# Mutating a nanobody against a BolA-like protein

The target was a BolA-like protein from Panagrolaimidae.

Target sequence: MTTQQTIKEKLELNLDTDIVQVHDLSDGCGDKYDIVVAAARFKDMNTLARHRLIHSILKQELKFAHAVTLHTFSIEEYEKAVEFQIPKKKVLESLEDPKSA

Starting nanobody sequence: QVQLVESGGGLVQAGGSLRLSCAASGFTSSDPIMAWFRRAPGKEREFVAAISGRRGSAYYADSVKGRFTISRDHAKNTVSLQMNSLRPEDTAVYYCAALREGDVDTDTEESYAYWGQGTRVTVSA

Computed backbone of the complex, before any changes:
Amino acid sequence: MTTQQTIKEKLELNLDTDIVQVHDLSDGCGDKYDIVVAAARFKDMNTLARHRLIHSILKQELKFAHAVTLHTFSIEEYEKAVEFQIPKKKVLESLEDPKSA
Amino acid sequence: QVQLVESGGGLVQAGGSLRLSCAASGFTSSDPIMAWFRRAPGKEREFVAAISGRRGSAYYADSVKGRFTISRDHAKNTVSLQMNSLRPEDTAVYYCAALREGDVDTDTEESYAYWGQGTRVTVSA
């Protein structure tokens, strides 16, 4: 999947993170995305600033999308979300497309 | 203050390999995103590859994906481009560049604040 993989790679590059999950909810049409990303860069950034940054990174990849859902975390927020939800695998699966199982 | 110096260019036969190196100095803070661009004769500079500051996440132009590998050695402050399966169309001057703080368009040359002088790669048929 080229566009979904491009989104993942650009977020990993720009945000210096490997905690990126991209789900194309439109069966490959590129119309609807659900994106989970955790990055150290997000520390002390509010949600609006995080979303603006992500949209600036992905302006070409998301220009035709009707719906984009962003789930953003600082590293501390992500670790707390995973640690609180035992087992850790369950938390990740609830944030990811089923294909990652 | 910031200096980027490329090396490793040369003449190579098609199908061959070459490794470019970029020595970086003068950066005062965190490791910026680094990239390689190239300029073929008579053409505009184009993006080749970029690498993240710390984790080494890489992004490649479609034309080089699978043949080129960008890597980073933080101890030596160097960025390298391993070029395999070289083709005549890879003939270009290759430039090392560092992304301007705050910019996000990693494949756009205008987003890069610092540039080396380039190293020439010639791939013969």

All structures and binding outcomes described here were computed, and none was measured in an experiment.

## Leucine in place of Ile51, phenylalanine in place of Thr106

The first variant changed the binder's Ile51 in CDR2 and Thr106 in CDR3 (numbered sequentially along the chain). Ile51 only grazed target Leu13, while Thr106 rested against it. Predicted binding was essentially unchanged, and the starting design remained the running best.

Leu51 stayed peripheral, whereas Phe106 spread across target Lys10, Leu13 and Asn14. Other binder residues gained contacts with target Asn14 and Met1, but binder Ala50 lost Leu13, so gains and losses may have cancelled.

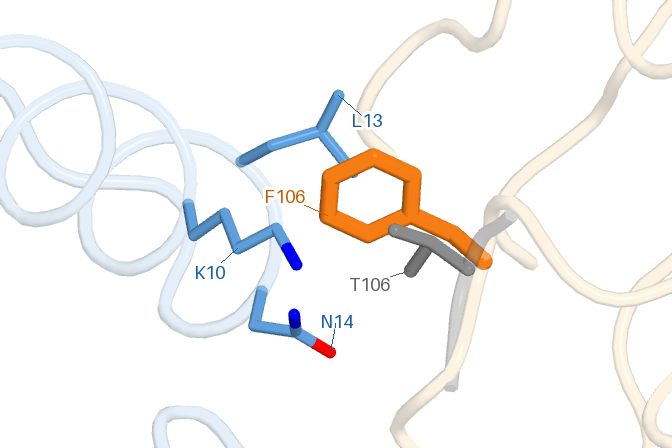
Phenylalanine in place of Thr106, with the old side chain gray, the new one orange, and target Lys10, Leu13 and Asn14 blue. Only one of the repeated predictions is pictured each time, with dashes for its possible hydrogen bonds; the discussion ignores those that don't recur across predictions.

## Asparagine in place of both Ser52 and Arg55

Both asparagines went into CDR2. Ser52 had touched target Leu13 and hydrogen-bonded to Asp16, while Arg55 had a backbone hydrogen bond to target Asp16, contact with Thr17 and a salt bridge to Asp18.

The predicted loss was large, and the variant could not be placed reliably on the target. Asparagine is bulkier than serine and lacks arginine's reach and charge, so either mutation could have contributed.

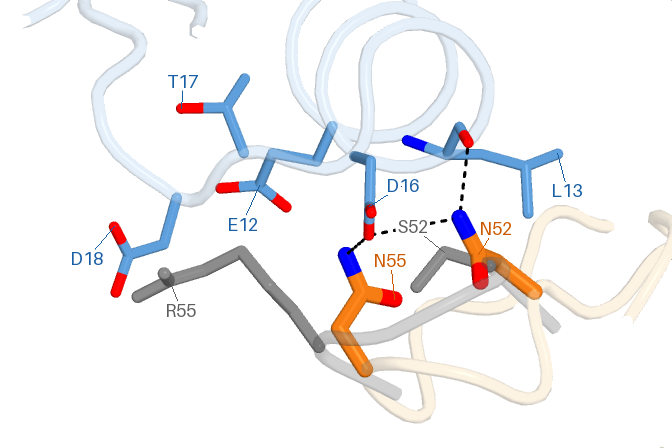
Asparagines in place of Ser52 and Arg55, with target Leu13, Asp16, Thr17 and Asp18.

## Phenylalanine in place of Ile51, aspartate in place of Tyr59

This variant altered the peripheral Ile51 together with Tyr59, a CDR2 residue lying along the target helix at Glu9, Lys10 and Leu13. It scored far below the running best.

No dependable binding geometry emerged. Aspartate plausibly removed packing surface and brought negative charge near target Glu9, although the larger residue at binder position 51 may also have disturbed the loop.

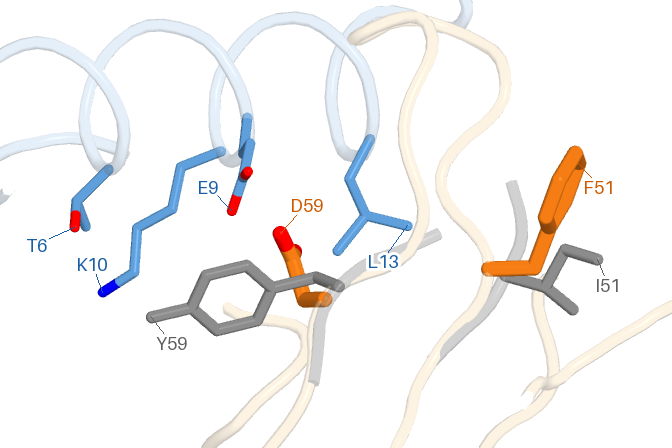
Aspartate in place of Tyr59 and phenylalanine in place of Ile51, laid onto the earlier design's pose beside target Thr6, Glu9, Lys10 and Leu13.

## Alanine in place of Ser52

Alanine removed just the hydroxyl of binder Ser52, which had sat against target Leu13 and hydrogen-bonded to Asp16. The calculation strongly disfavored it and gave no trustworthy complex.

Because alanine adds no bulk, crowding was an unlikely cause. The result pointed to the hydrogen bond with target Asp16 as an anchor.

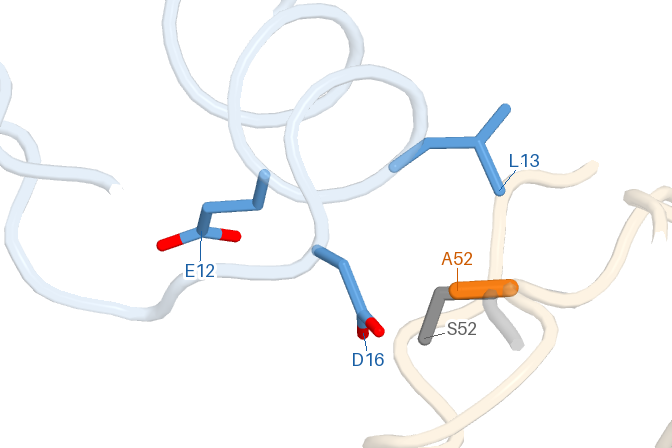
Alanine in place of Ser52, with target Glu12, Leu13 and Asp16.

## Asparagine in place of Asp105

Asparagine neutralized Asp105 in CDR3, a residue that only brushed target Ser56. Predicted binding was weaker.

Asn105 brushed Ser56 in the same way, so the contacts did not explain the loss. One possibility was a lost longer-range attraction to target Lys59.

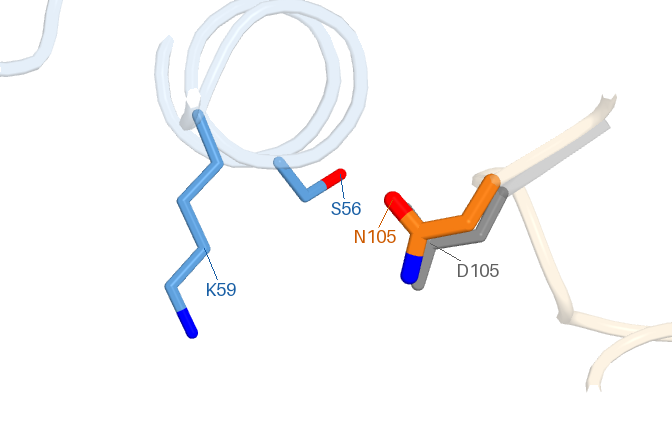
Asparagine in place of Asp105, with target Ser56 and Lys59.

## Glycine in place of Arg55

Glycine stripped the side chain from binder Arg55, which had engaged the target loop from Asp16 to Asp18. The result was a predicted loss.

Gly55 held no consistent contact, although binder Arg54 now leaned on target Asp16. Even the backbone hydrogen bond from position 55 disappeared, suggesting that glycine's flexibility loosened this part of CDR2.

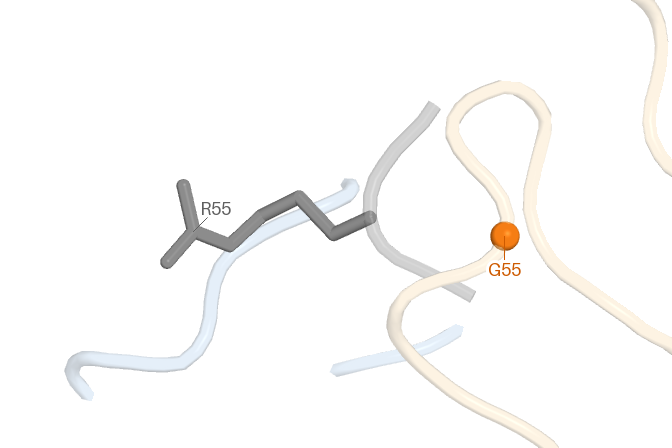
Glycine in place of Arg55, with the old binder laid onto the new pose and no target residue near enough to draw.

## Proline in place of Val104

Proline replaced the CDR3 valine that nestled against target Ser56 and Ile57. Predicted binding was much weaker, and the binder's position became uncertain.

Proline is also nonpolar, but it restricts the backbone and removes an amide hydrogen. It may have kept CDR3 from fitting against this helix.

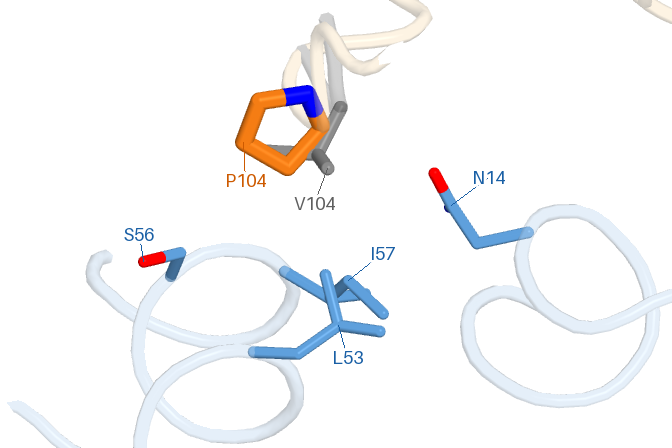
Proline in place of Val104, with target Asn14, Leu53, Ser56 and Ile57.

## Leucine in place of Thr106

Leucine put a larger, fully nonpolar side chain where binder Thr106 met target Leu13. This variant scored far below the running best, with no reliable pose to inspect.

Neither added size nor the missing hydroxyl was a sufficient explanation, since phenylalanine had been tolerated here alongside Leu51. Leucine's particular shape may have fitted poorly, but the cause remained unresolved.

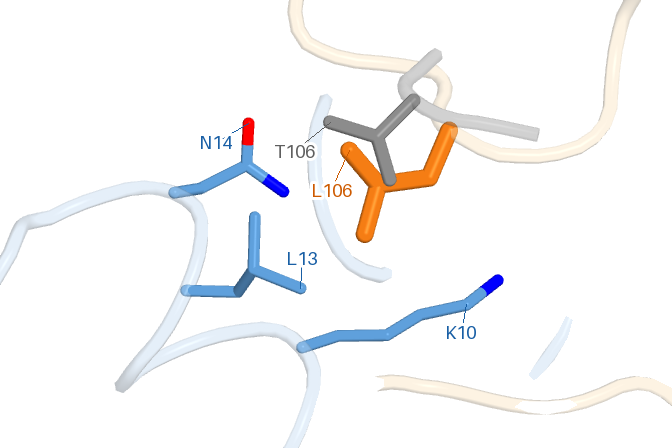
Leucine in place of Thr106, with target Lys10, Leu13 and Asn14.

## Tyrosine in place of Ile51, serine in place of Arg55

These mutations enlarged binder Ile51, which hardly reached target Leu13, and shortened Arg55, which spanned target Asp16 to Asp18. A large predicted loss followed.

The modelled complex was too uncertain to interpret. Tyrosine might have distorted the base of CDR2 and serine might have offered too little surface to target Asp16, but their effects could not be separated.

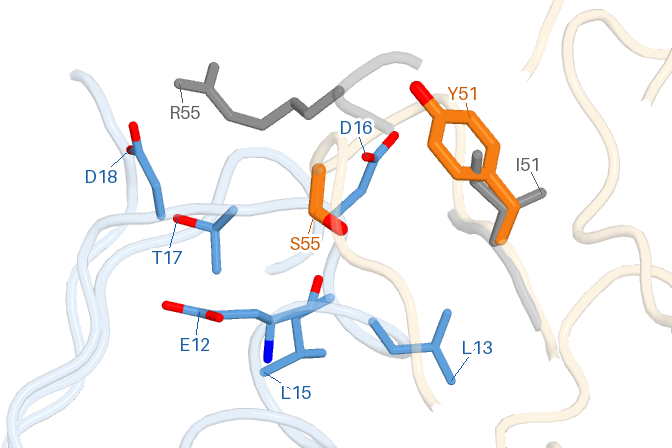
Serine in place of Arg55 and tyrosine in place of Ile51, laid onto the earlier design's pose near target Leu13, Asp16, Thr17 and Asp18.

## Proline in place of Gly53

Still on the starting design, proline replaced Gly53, a CDR2 residue in faint contact with target Asp16. The calculation favored this variant, and it became the running best.

Pro53 pressed against Asp16, and binder Ser57 gained a hydrogen bond to the backbone of target Thr17. The ring probably both added contact surface and held CDR2 in a shape suited to the target loop. A loop that already has its binding shape gives up less freedom on binding.

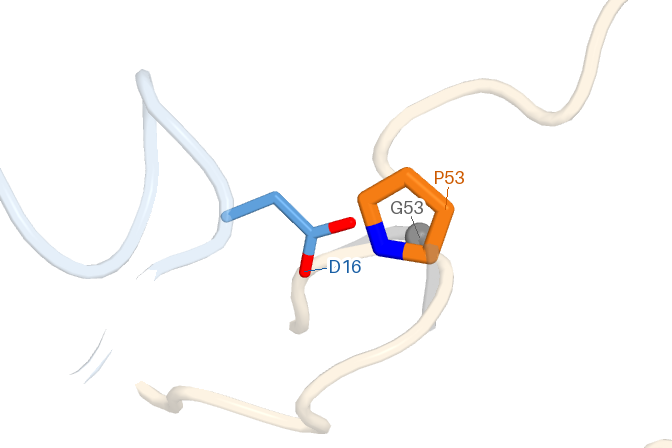
Proline in place of Gly53, with target Asp16.

## Lysine in place of both Arg55 and Ser57

With Pro53 carried forward, lysines entered two more CDR2 positions. Arg55 had engaged target Asp16 and Asp18, while Ser57 had touched target Glu12 and hydrogen-bonded to the Thr17 backbone. The pair produced a predicted gain and was kept in the new running best.

Lys55 preserved arginine's contacts. Lys57 gave up the hydrogen bond but lay against target Glu12 and Thr17 and formed salt bridges with Glu12 and Asp18. A long, positive side chain suited this acidic patch, making Lys57 a plausible source of the gain, though neither mutation was tested alone.

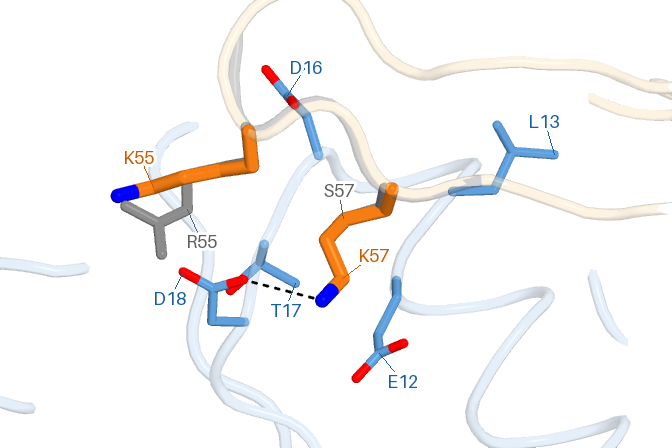
Lysines in place of Arg55 and Ser57, with target Glu12, Asp16, Thr17 and Asp18.

## Valine in place of Ile33, asparagine in place of Pro53

Valine shortened Ile33, the CDR1 residue touching target Leu13, and asparagine replaced the proline resting on target Asp16. The variant scored below the running best.

Val33 still reached Leu13, but Asn53 only skimmed Asp16. That fitted the earlier benefit of proline, although a cost from the smaller valine could not be excluded.

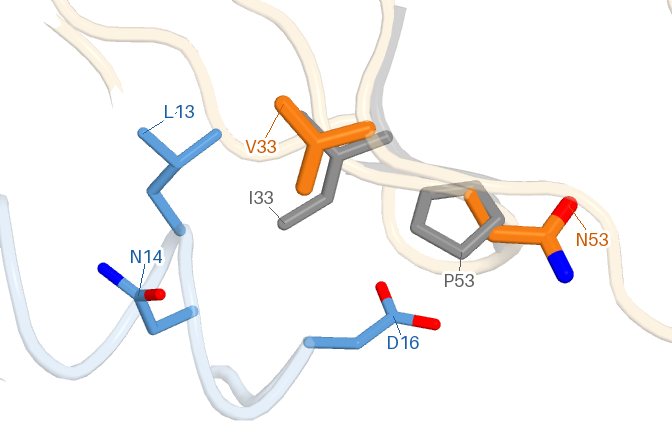
Valine in place of Ile33 and asparagine in place of Pro53, with target Leu13, Asn14 and Asp16.

## Isoleucine in place of Ala50, glutamine in place of Lys57

Isoleucine added bulk where binder Ala50 met target Leu13, and glutamine neutralized the lysine bridging target Glu12 and Asp18. Predicted binding was far weaker, and no credible arrangement was found.

Crowding around Leu13 and loss of charge pairing were both reasonable explanations, and this variant could not distinguish them.

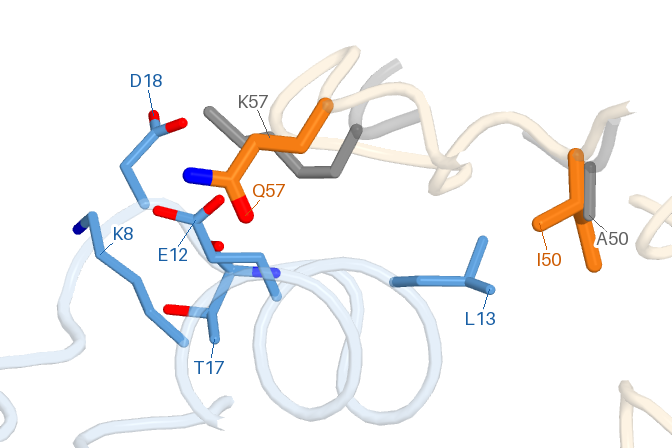
Glutamine in place of Lys57 and isoleucine in place of Ala50, laid onto the earlier design's pose near target Glu12, Leu13, Thr17 and Asp18.

## Isoleucine in place of Tyr59

Isoleucine replaced binder Tyr59, which in the running best covered target Thr6, Glu9, Lys10 and Leu13. The variant scored about level, and tyrosine was retained.

Ile59 lost Thr6 but kept the rest. This position apparently needed nonpolar surface against the helix more than it needed an aromatic ring or a hydroxyl.

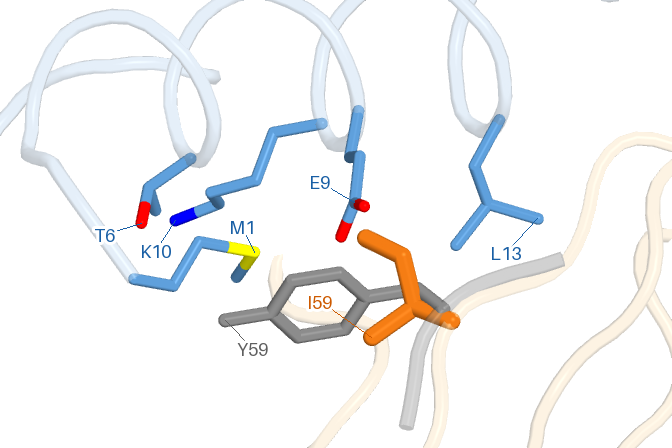
Isoleucine in place of Tyr59, with target Thr6, Glu9, Lys10 and Leu13.

## Glutamate in place of Lys55, asparagine in place of Asp105

Glutamate reversed the charge of binder Lys55, which contacted target Asp16 and paired with Asp18. Asparagine neutralized binder Asp105, which by now formed a salt bridge with target Lys59. The calculation disfavored the combination.

Glu55 kept its hold on Asp16 but put like charge beside Asp18, and Asn105 merely grazed target Ser56. Binder Lys57 also lost its salt bridges. Poorer charge matching was the likely cause, but Asn105 had already been unfavorable alone, so glutamate's share was unclear.

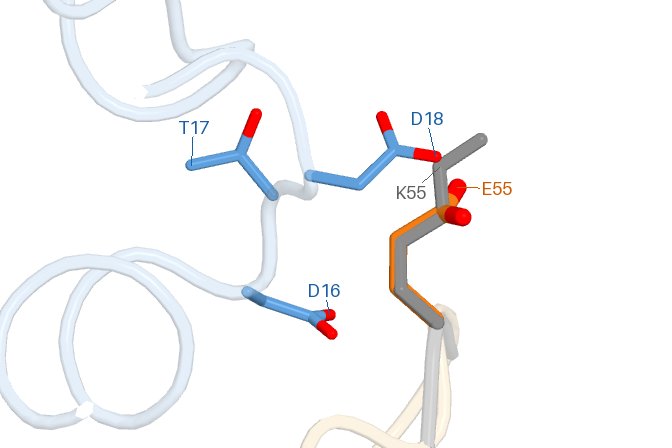
Glutamate in place of Lys55, with target Asp16, Thr17 and Asp18.

## Tryptophan in place of Ser52

Tryptophan went into the site where binder Ser52 touched target Leu13 and hydrogen-bonded to Asp16. The predicted loss was large, leaving no well-defined complex.

An indole ring probably could neither fit the space occupied by serine nor reproduce its hydrogen-bond geometry.

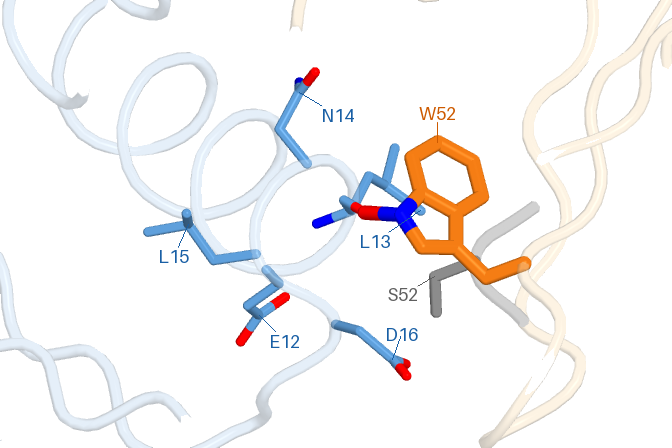
Tryptophan in place of Ser52, with target Glu12 through Asp16.

## Aspartate in place of Ser52, isoleucine in place of Val104

This variant changed binder Ser52, the hydrogen-bond partner of target Asp16, and lengthened Val104, which sat against target Ser56 and Ile57. It scored far below the running best and could not be positioned with confidence.

Aspartate would have replaced a hydrogen-bond donor with a negative charge facing Asp16, which could account for the loss. Whether Ile104 was tolerable by itself remained unknown.

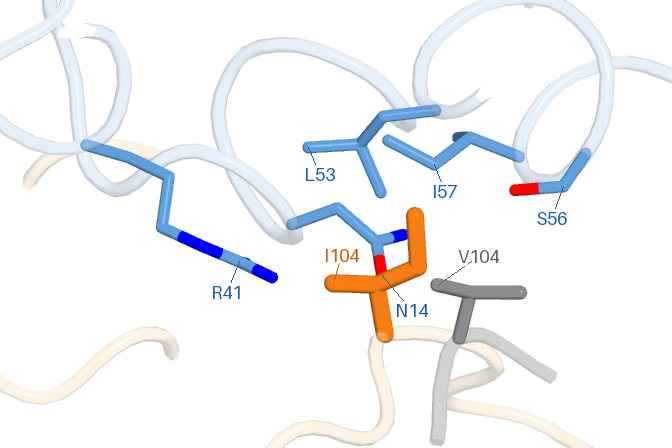
Isoleucine in place of Val104, laid onto the earlier design's pose near target Asn14, Leu53, Ser56 and Ile57.

## Isoleucine in place of Lys55, methionine in place of Tyr59

Nonpolar side chains replaced binder Lys55, at target Asp16 and Asp18, and Tyr59, along the target helix from Thr6 to Leu13. Predicted binding hardly changed, and neither mutation was carried forward.

Ile55 retained the packing and backbone hydrogen bond with Asp16, while Met59 covered target Glu9, Lys10 and Leu13. The salt bridges to Asp18 disappeared, and binder Val104 gained a backbone hydrogen bond to target Asn14. Either pairing with Asp18 mattered less than holding Asp16, or the other changes compensated.

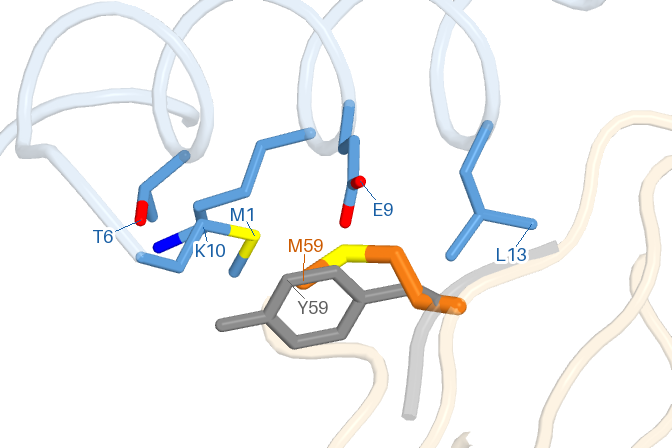
Methionine in place of Tyr59, with target Thr6, Glu9, Lys10 and Leu13.

## Glycine in place of Ser52

Glycine removed the side chain of binder Ser52 from its place against target Leu13 and Asp16. The calculation strongly disfavored this variant.

Gly52 scarcely reached Leu13 and lost Asp16 altogether. Binder Lys57 also lost its salt bridge to target Glu12 and its contact with Thr17, suggesting that serine helped to seat the surrounding loop as well as supplying a hydrogen bond.

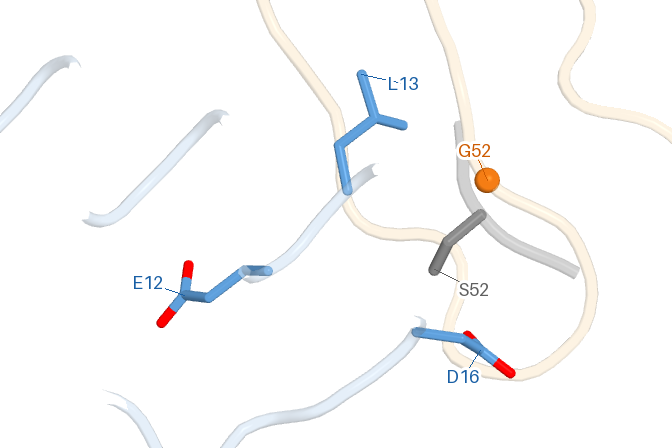
Glycine in place of Ser52, with target Glu12, Leu13 and Asp16.

## Proline in place of Gly53, lysine in place of both Arg55 and Ser57

The best design overall carried these three CDR2 mutations. It scored far above the starting nanobody, and its interface was predicted with confidence.

Final sequence: QVQLVESGGGLVQAGGSLRLSCAASGFTSSDPIMAWFRRAPGKEREFVAAISPRKGKAYYADSVKGRFTISRDHAKNTVSLQMNSLRPEDTAVYYCAALREGDVDTDTEESYAYWGQGTRVTVSA

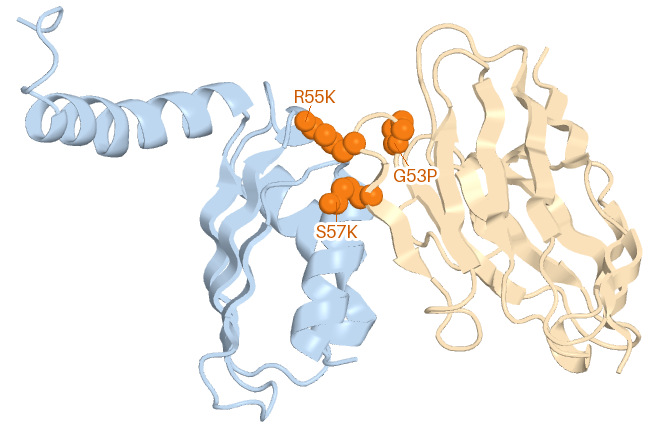
The whole final complex, with the target pale blue, the binder pale orange and the side chains that differ from the start shown as orange spheres.

## What the predictions favored against this target

The predictions favored a CDR2 closely fitted around target Asp16. Binder position 52 called for serine, a small hydrogen-bond donor, as every variant that replaced it suffered a large predicted loss. Proline was favored at 53. Position 55 did best with residues that preserved packing and the backbone hydrogen bond to Asp16, while lysine at 57, introduced together with Lys55, complemented target Glu12 and Asp18.

Beside that acidic patch, binder Ile33, Ala50, Tyr59 and Thr106 gathered around target Leu13. Position 59 accepted tyrosine, isoleucine or, in a paired mutation, methionine, suggesting a need for sizeable nonpolar surface. In CDR3, the predictions supported keeping Val104 against target Ser56 and Ile57, and Asp105 near target Lys59. Framework Lys65 paired with target Glu9 but was never varied.

The single mutations to avoid, by these predictions, were alanine, glycine or tryptophan at binder position 52, glycine at 55, proline at 104, asparagine at 105 and leucine at 106. Acidic residues at 52, 55 or 59, aromatic residues at 51, isoleucine at 50 and glutamine at 57 also warranted caution, although each was disfavored only in combination with another mutation.